Q: Which surface of the target, Spore-associated protein A from Streptosporangium, does this nanobody cover?

A: It lies across several strands and their neighboring loops, where aromatic side chains mix with small polar and charged ones. All structures and outcomes here are computed predictions, and none comes from an experiment.

Q: The target sequence is: MKLRRMAAAGLITTATLAGGMVTAGPASAASYNGSCGSGYSVSHSVSSTTGTVFVTYNSSNGYNCAVAIANRRYSTAVQMSVWIRLSSNHQKYKSEDGKFHSYAGPVFLYGKNSCIDYRGMIAGAGAGANKVACG

The starting nanobody, numbered sequentially rather than by an antibody scheme, is: QVQLVESGGGLVQAEGSLRLSCLVSGDISSGYTLGWYRQAPGKQREFVARITSSGYTDYADSVRGRFTISKDNSKKTLYLQMGSLQPEDTAVYYCRLRSYNDYWGQGTQVTVSS

Co-folded model of the target and the binder:
């Protein structure tokens, strides 16, 4: 688990085991990290061998947000991307692409009452889905 | 209408430190990323560091371990603490807010003398 800390240093004496938040299969499947901000809740996710793409939704404003999060922090930046688009109009899209250590995005797209498509790529592997989050 | 104003740049000797600030004014959404980018003469603008609204950080390889990004939500201010500065860190440093829209500041000059 991230941000523990601290004192690497320190210390975890402590948190011994498992009872954690998100499961891991091989040990380090990514958890949603809150990067879309307050008011957004995870509605969809899909994993690749290198990370997980999360879609969150804010019902107060009708926006979807996507973020691609690596299973681990890379010591050297690697190519990562995330995009989201309206299923009904592929010209309505948002994306981020670049070299990063841990995540790409967040990206935001208005989509109340609309289906979206999304995809994330991290270090050559990717995952996505179409026609989701339709409400 | 969001405006970003950087400050804190200047001239500093190698191995020195500076702290940059970026004041964010206007209404911003609850979901965002704030970041620092820099551009040296004759080069493309490059990523330095970023922090999400929830506090999750990321750094370019060239500055990791030397620079620290942080924010103060009550002051609506983004910071970059720069340590162990080298002449290669000389650049104009820009604040960026990315959310529903993409906003940039006008930049602040950092010059590191050898």
């Amino acid at each position: 688990m991230k941000l523990r800390r601290m004192a690497a240093a320190g210390l975890i004496t402590t948190a011994t085991l498992a009872g954690g938040m998100v499961t891991a299969g091989p040990a380090s499947a990514a958890s949603y990290n809150g990067s879309c901000g307050s008011g957004y809740s995870v509605s969809h996710s899909v994993s690749s061998t290198t990370g997980t793409v999360f879609v969150t939704y804010n019902s107060s404003n009708g926006y979807n947000c996507a973020v691609a999060i690596a299973n681990r922090r890379y010591s050297t930046a690697v190519q990562m991307s995330v995009w989201i688009r309206l299923s009904s109009n592929h010209q309505k899209y948002k994306s981020e692409d670049g070299k990063f250590h841990s995540y790409a995005g967040p990206v935001f797209l208005y989509g109340k009452n609309s289906c979206i498509d999304y995809r994330g790529m991290i270090a050559g592997a990717g995952a996505g889905a179409n026609k989701v989050a339709c409400g | 209408q969001v405006q970003l104003v950087e400050s804190g740049g200047g001239l500093v000797q190698a191995e020195g430190s500076l702290r940059l600030s970026c004041l964010v004014s206007g209404d911003i959404s609850s979901g965002y990323t704030l970041g620092w980018y820099r551009q040296a003469p004759g080069k493309q603008r490059e990523f330095v560091a970023r922090i999400t609204s929830s506090g999750y950080t990321d750094y370019a390889d060239s500055v990791r371990g030397r620079f620290t990004i942080s924010k103060d939500n009550s002051k609506k201010t983004l910071y970059l603490q720069m340590g162990s500065l080298q002449p290669e860190d000389t650049a104009v440093y820009y604040c960026r807010l990315r959310s529903y829209n993409d906003y940039w500041g006008q930049g602040t000059q950092v010059t590191v003398s050898s």

With that design as the reference, what does Ser30→Thr in CDR1 do?

A: The binder's Ser30 hydrogen-bonds to the backbone and side chain of target Ser38. The mutation is predicted to be tolerated, with no real gain, so the reference stays. Threonine keeps the backbone bond and rests against Ser38, probably doing much the same job.

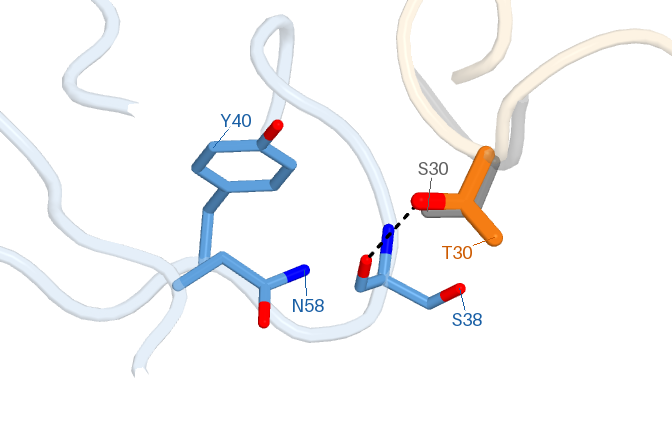
Ser30→Thr near target Ser38, Tyr40 and Asn58, with the old side chain gray, the new one orange and target residues blue. Each close-up shows one of several predicted models, with close polar atoms joined by dashes; the text follows the consensus of the predictions, so the two can differ.

Q: What about Tyr56→Leu in CDR2?

A: The tyrosine lies against target Asn33, Ser102 and Tyr103. This design is expected to be a stronger binder and becomes the reference. Leucine contacts target Asn33 and Ser35, while binder Asp58 loses its bond to the backbone of target His101. A smaller, flexible hydrophobic side chain may fit better between these loops.

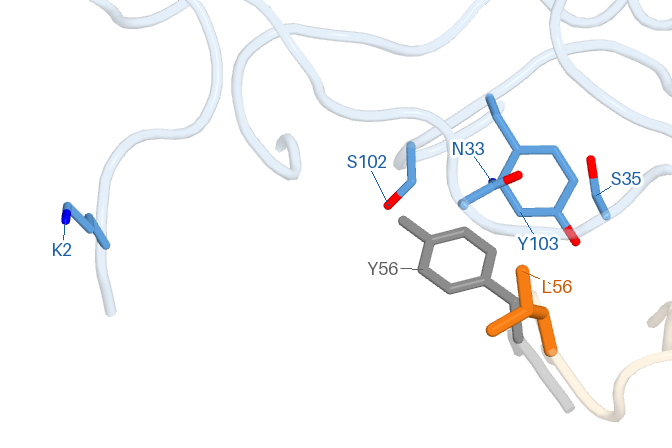
Tyr56→Leu with target Asn33, Ser35, Ser102 and Tyr103.

Q: How does Thr33→Phe in CDR1 fare?

A: The threonine only grazes target Pro106. The mutation is predicted to be severely damaging and is dropped. Phenylalanine reaches target Glu96, Gly105 and Pro106, and binder Arg96 gains a salt bridge to that glutamate. More contact is not necessarily a better fit: the ring may crowd the area and shield a charge that needs polar partners.

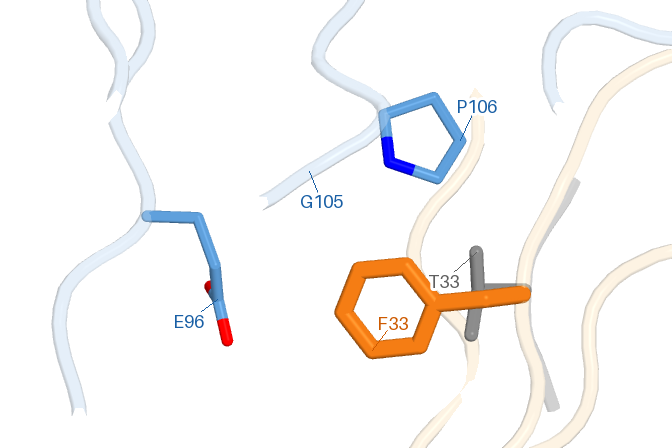
Thr33→Phe with target Glu96, Gly105 and Pro106.

Q: And shortening the side chain at 56, with Leu56→Val?

A: The leucine sits against target Asn33 and Ser35. Valine is expected to give a weaker binder, so leucine stays. The new residue touches target Asn33 and Tyr103 and bonds to the latter through its own backbone, but misses Ser35. Being shorter and branched near the backbone, it may fill the space less well.

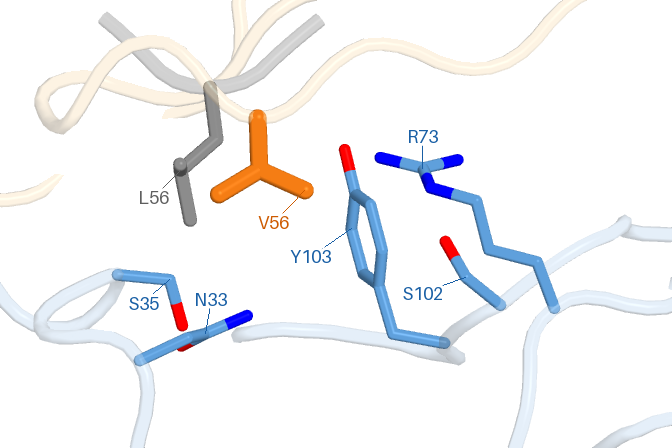
Leu56→Val with target Asn33, Ser35, Ser102 and Tyr103.

Q: What happens with Tyr32→Leu in CDR1?

A: The tyrosine makes only glancing contact with target Ser35 and Phe108. Replacing it is predicted to destabilize the complex greatly, and the reference stands. Leucine has no consistent target contact. The binder's Ser54 and Leu56 lose their holds on target Gly34 and Ser35, although new contacts form elsewhere. The tyrosine may help position the binding loops.

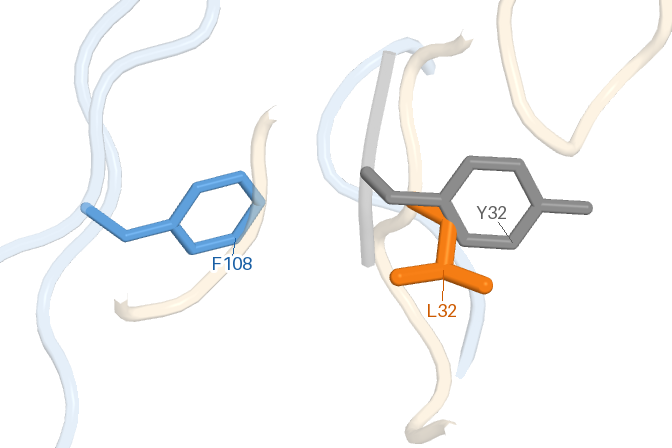
Tyr32→Leu with target Phe108.

Q: What does Asp58→Leu in CDR2 do?

A: In this reference, the aspartate just brushes the target loop from Phe100 to Tyr103. A far weaker binder is expected, so aspartate stays. The variant has no reliable predicted placement on the target. Such light contacts explain little, but the carboxylate may offer polar interactions that leucine cannot.

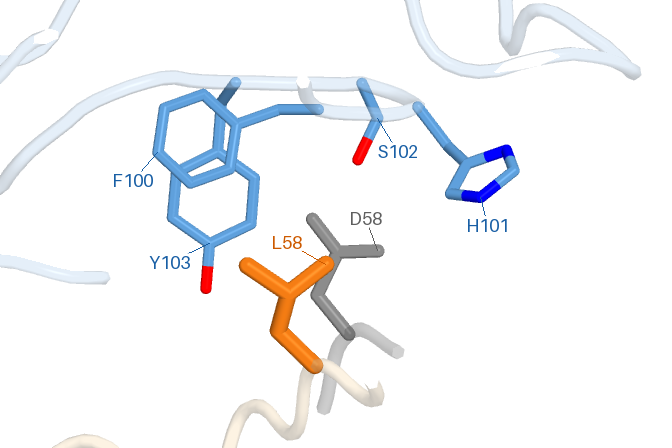
Asp58→Leu with target Phe100, His101, Ser102 and Tyr103.

Q: In CDR3, what comes of Arg98→Pro?

A: The arginine hydrogen-bonds to the backbone of target Ser95 and forms a salt bridge with target Glu96. The prediction is a heavily destabilized complex, and the mutation is discarded. Proline rests on target Pro106 instead. Some new hydrogen bonds appear elsewhere, but binder Ser30, Ser54 and Leu56 lose contacts. Removing the charge and stiffening the loop could both contribute.

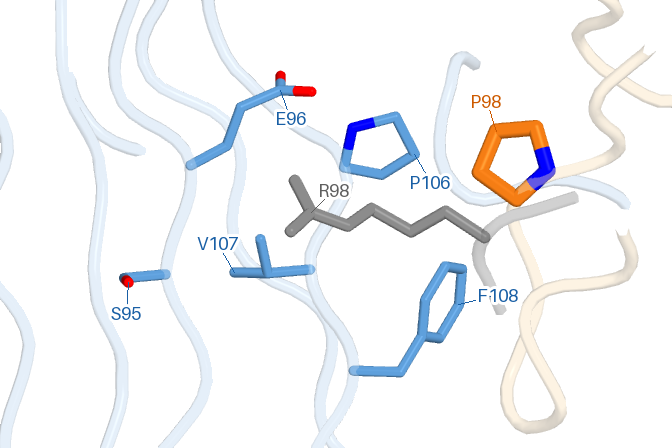
Arg98→Pro with target Ser95, Glu96, Pro106 and Phe108.

Q: Back in CDR1, how about Ser30→Asn?

A: The serine here bonds to the backbone of target Ser38. Asparagine is predicted to be tolerated, leaving matters about even and the reference unchanged. It makes the same bond, which suggests that various small polar residues can serve here.

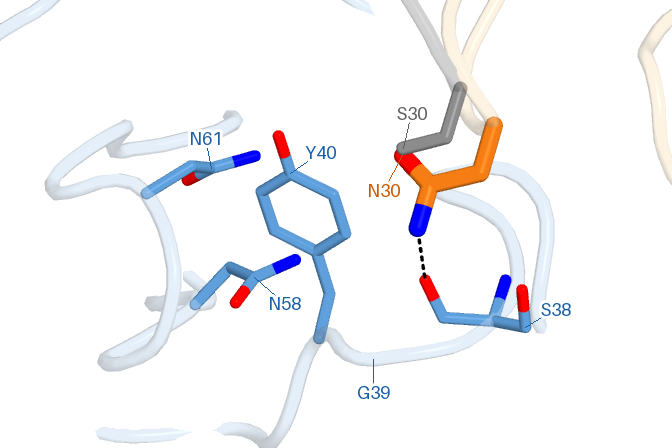
Ser30→Asn with target Ser38, Tyr40, Asn58 and Asn61.

Q: What is the effect of Arg50→Tyr in CDR2?

A: The arginine pairs with target Glu96, lies against target Phe100 and Tyr103, and hydrogen-bonds to the target backbone at Tyr103 and Gly105. This mutation is predicted to be very damaging and is not kept. No dependable binding arrangement emerges. Tyrosine offers bulk, but probably cannot replace a positive group that donates hydrogen bonds in several directions.

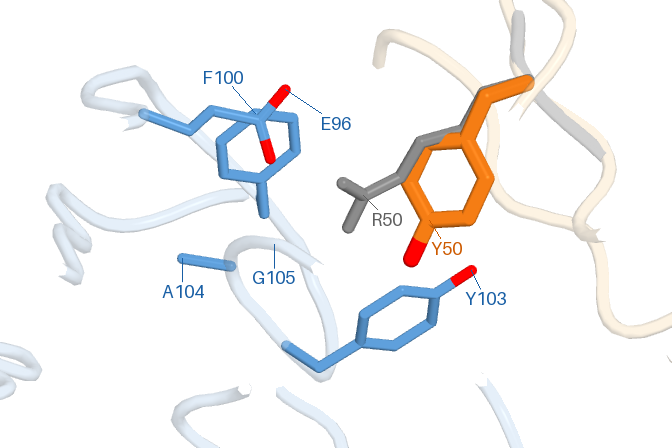
Arg50→Tyr, laid onto the earlier design's pose, with target Glu96, Phe100, Tyr103 and Gly105.

Q: And Tyr100→Leu in the binder's CDR3?

A: The tyrosine hydrogen-bonds to target Tyr40 and Asn61 and nestles against target Tyr63 and Phe108, while its backbone bonds to target Lys94. The mutation is predicted to be advantageous and joins Leu56 in the new reference. Leucine gives up the side-chain hydrogen bonds but keeps the rest. Binder Asp58 also gains bonds to target His101, while Leu56 slips off target Ser35. Hydrophobic fit against the aromatic rings seems to matter more than the hydroxyl.

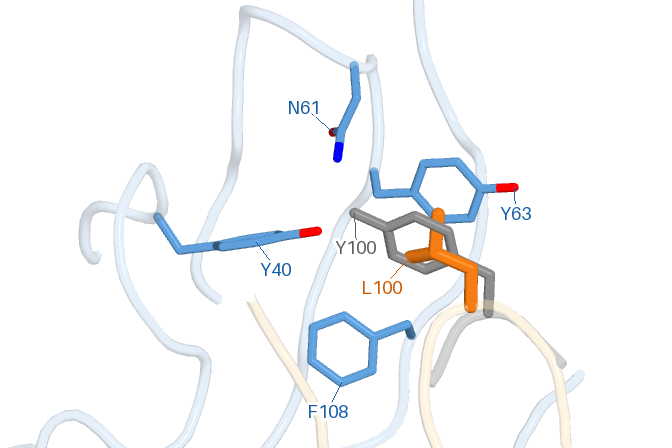
Tyr100→Leu with target Tyr40, Asn61, Tyr63 and Phe108.

Q: How does a small polar residue do at 32, with Tyr32→Thr?

A: The tyrosine again only skims target Ser35 and Phe108. The design is expected to be a much weaker binder and is set aside. Threonine makes no lasting target contact, and binder Ser30 and Asp58 lose their hydrogen bonds to the target. As with leucine, these effects elsewhere suggest that the ring has a structural role.

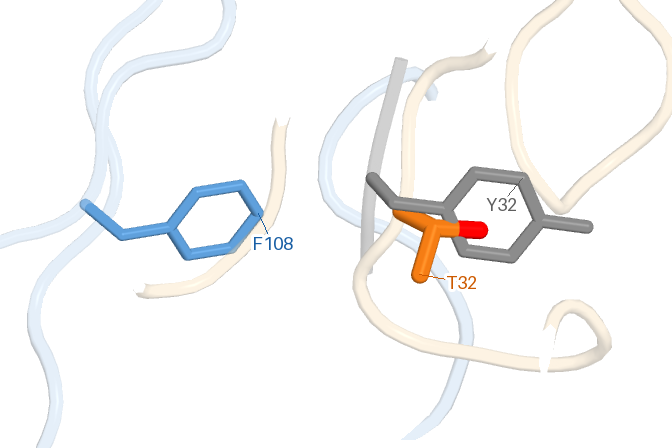
Tyr32→Thr with target Phe108.

Q: What if a side chain is removed altogether, with Arg50→Gly?

A: The arginine still engages target Glu96, Phe100, Tyr103 and Gly105. Its removal is predicted to destabilize the complex severely, so it stays. The variant cannot be placed on the target with confidence. Since both a large ring and no side chain fare badly, arginine's particular charge and reach are probably what count.

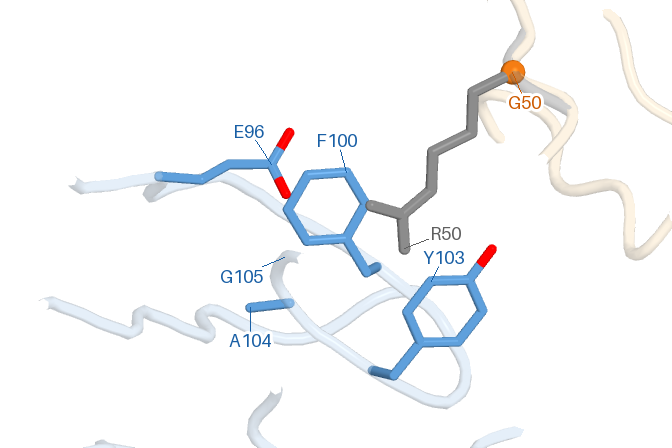
Arg50→Gly, laid onto the earlier design's pose, with target Glu96, Phe100, Tyr103 and Gly105.

Q: What about Asp58→Thr?

A: The aspartate now hydrogen-bonds to both the backbone and side chain of target His101. Threonine is predicted to be highly damaging and is not carried forward. As with leucine, the binder's placement becomes uncertain. Polarity alone appears insufficient, and this loop may need the carboxylate's charge and shape.

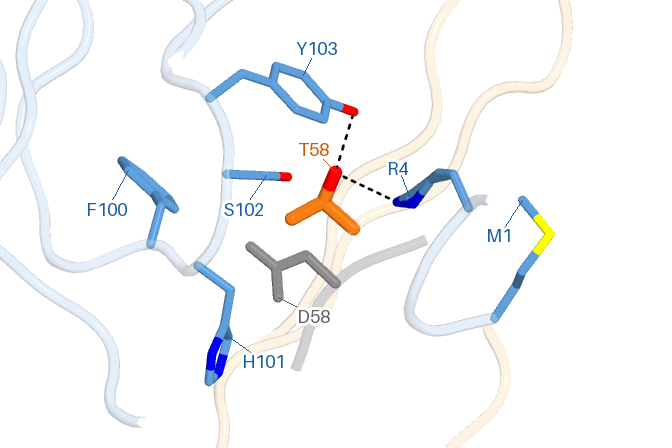
Asp58→Thr with target Phe100, His101, Ser102 and Tyr103.

Q: How does the binder respond to Leu100→Pro?

A: The leucine contacts target Tyr63 and Phe108, and its backbone bonds to target Lys94. A far weaker binder is expected, leaving the reference in place. Proline touches both rings, but the Lys94 bond disappears, as does the bond from binder Asp58 to the side chain of target His101. Its short, rigid ring may distort CDR3 and fit the aromatic patch poorly.

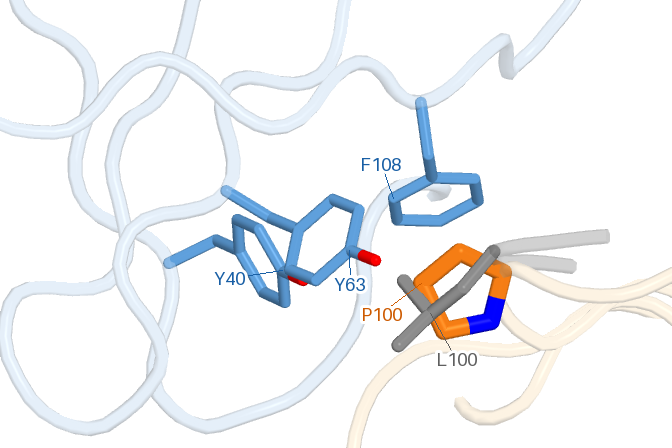
Leu100→Pro with target Tyr40, Tyr63 and Phe108.

Q: What does Tyr59→Met in CDR2 bring?

A: The tyrosine has only marginal contact with target His101. The mutation is predicted to stabilize the complex, and the reference now carries Leu56, Met59 and Leu100. Methionine's backbone bonds to His101, as the tyrosine's does in the starting design. Binder Leu56 regains target Ser35, binder Asp58 settles against His101, and binder Arg64 no longer sits near the like-charged target Arg73. The benefit is probably indirect, through how this stretch is seated.

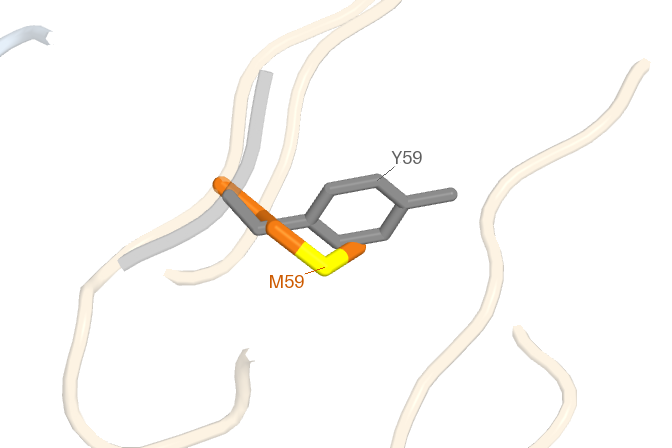
Tyr59→Met, with no target residue close enough to be drawn.

Q: And a positive charge at 32, with Tyr32→Lys?

A: The tyrosine now just grazes target Phe108. Lysine is predicted to be severely damaging, and tyrosine stays. No trustworthy placement is found. Hydrophobic, polar and charged replacements all fare badly, which points to a need for the aromatic ring, though its sparse target contacts do not show why.

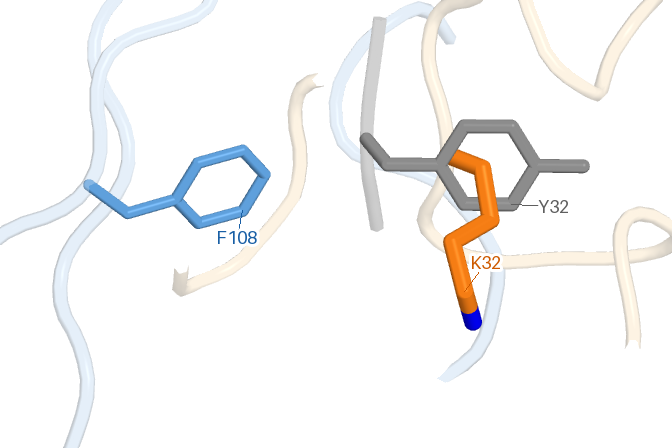
Tyr32→Lys with target Phe108.

Q: What does Leu100→Pro do with Met59 present?

A: The leucine has the same target partners, Tyr63, Phe108 and Lys94. Once more the complex is predicted to be greatly destabilized, so leucine is retained. This time proline keeps the Lys94 bond and the Tyr63 contact but loses Phe108. Losing that bond therefore cannot explain both results, and proline's rigidity and short reach are the likelier common cause.

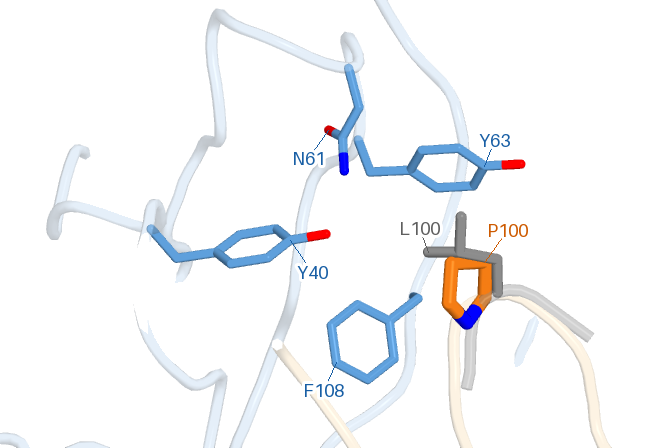
Leu100→Pro with target Tyr40, Asn61, Tyr63 and Phe108.

Q: What happens with Thr57→Ile in CDR2?

A: The threonine makes faint contact with target Tyr103. This design is expected to be a much weaker binder, and the reference holds. Isoleucine only brushes target Arg73. The contacts do not explain so large an effect.

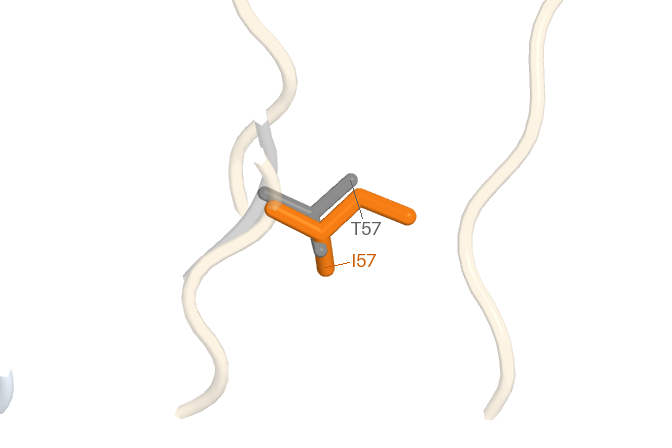
Thr57→Ile, with no target residue close enough to be drawn.

Q: Which design is best overall?

A: It carries Tyr56→Leu, Tyr59→Met and Tyr100→Leu. It is expected to be a far stronger binder than the starting nanobody, and its interface is predicted with confidence.

Its sequence is: QVQLVESGGGLVQAEGSLRLSCLVSGDISSGYTLGWYRQAPGKQREFVARITSSGLTDMADSVRGRFTISKDNSKKTLYLQMGSLQPEDTAVYYCRLRSLNDYWGQGTQVTVSS

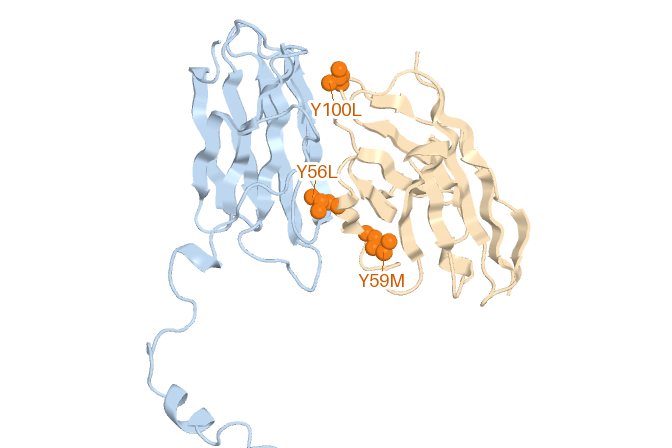
The whole final complex, with the target pale blue, the binder pale orange and the side chains that differ from the start as orange spheres.

Q: What does this target want from a binder?

A: The predictions favor arginines at binder positions 50 and 98, both pairing with target Glu96 and bonding to nearby backbone. They also favor a carboxylate at binder position 58, facing target His101. The binder's framework residues Asp61 and Arg64 bond to that histidine too, and its Phe47 rests on target Phe100, though none of these is varied.

Leucine is preferred at binder position 56, against target Asn33, Ser35 and Tyr103, and at binder position 100, against target Tyr63 and Phe108. Methionine is favored over tyrosine at binder position 59, while position 30 accepts serine, threonine or asparagine beside target Ser38.

On the binder, the predictions argue against proline at 98 or 100, a bulky ring at 33, valine at 56 and isoleucine at 57. They also favor leaving its Tyr32 alone, since a residue that scarcely meets the target may still support those that do.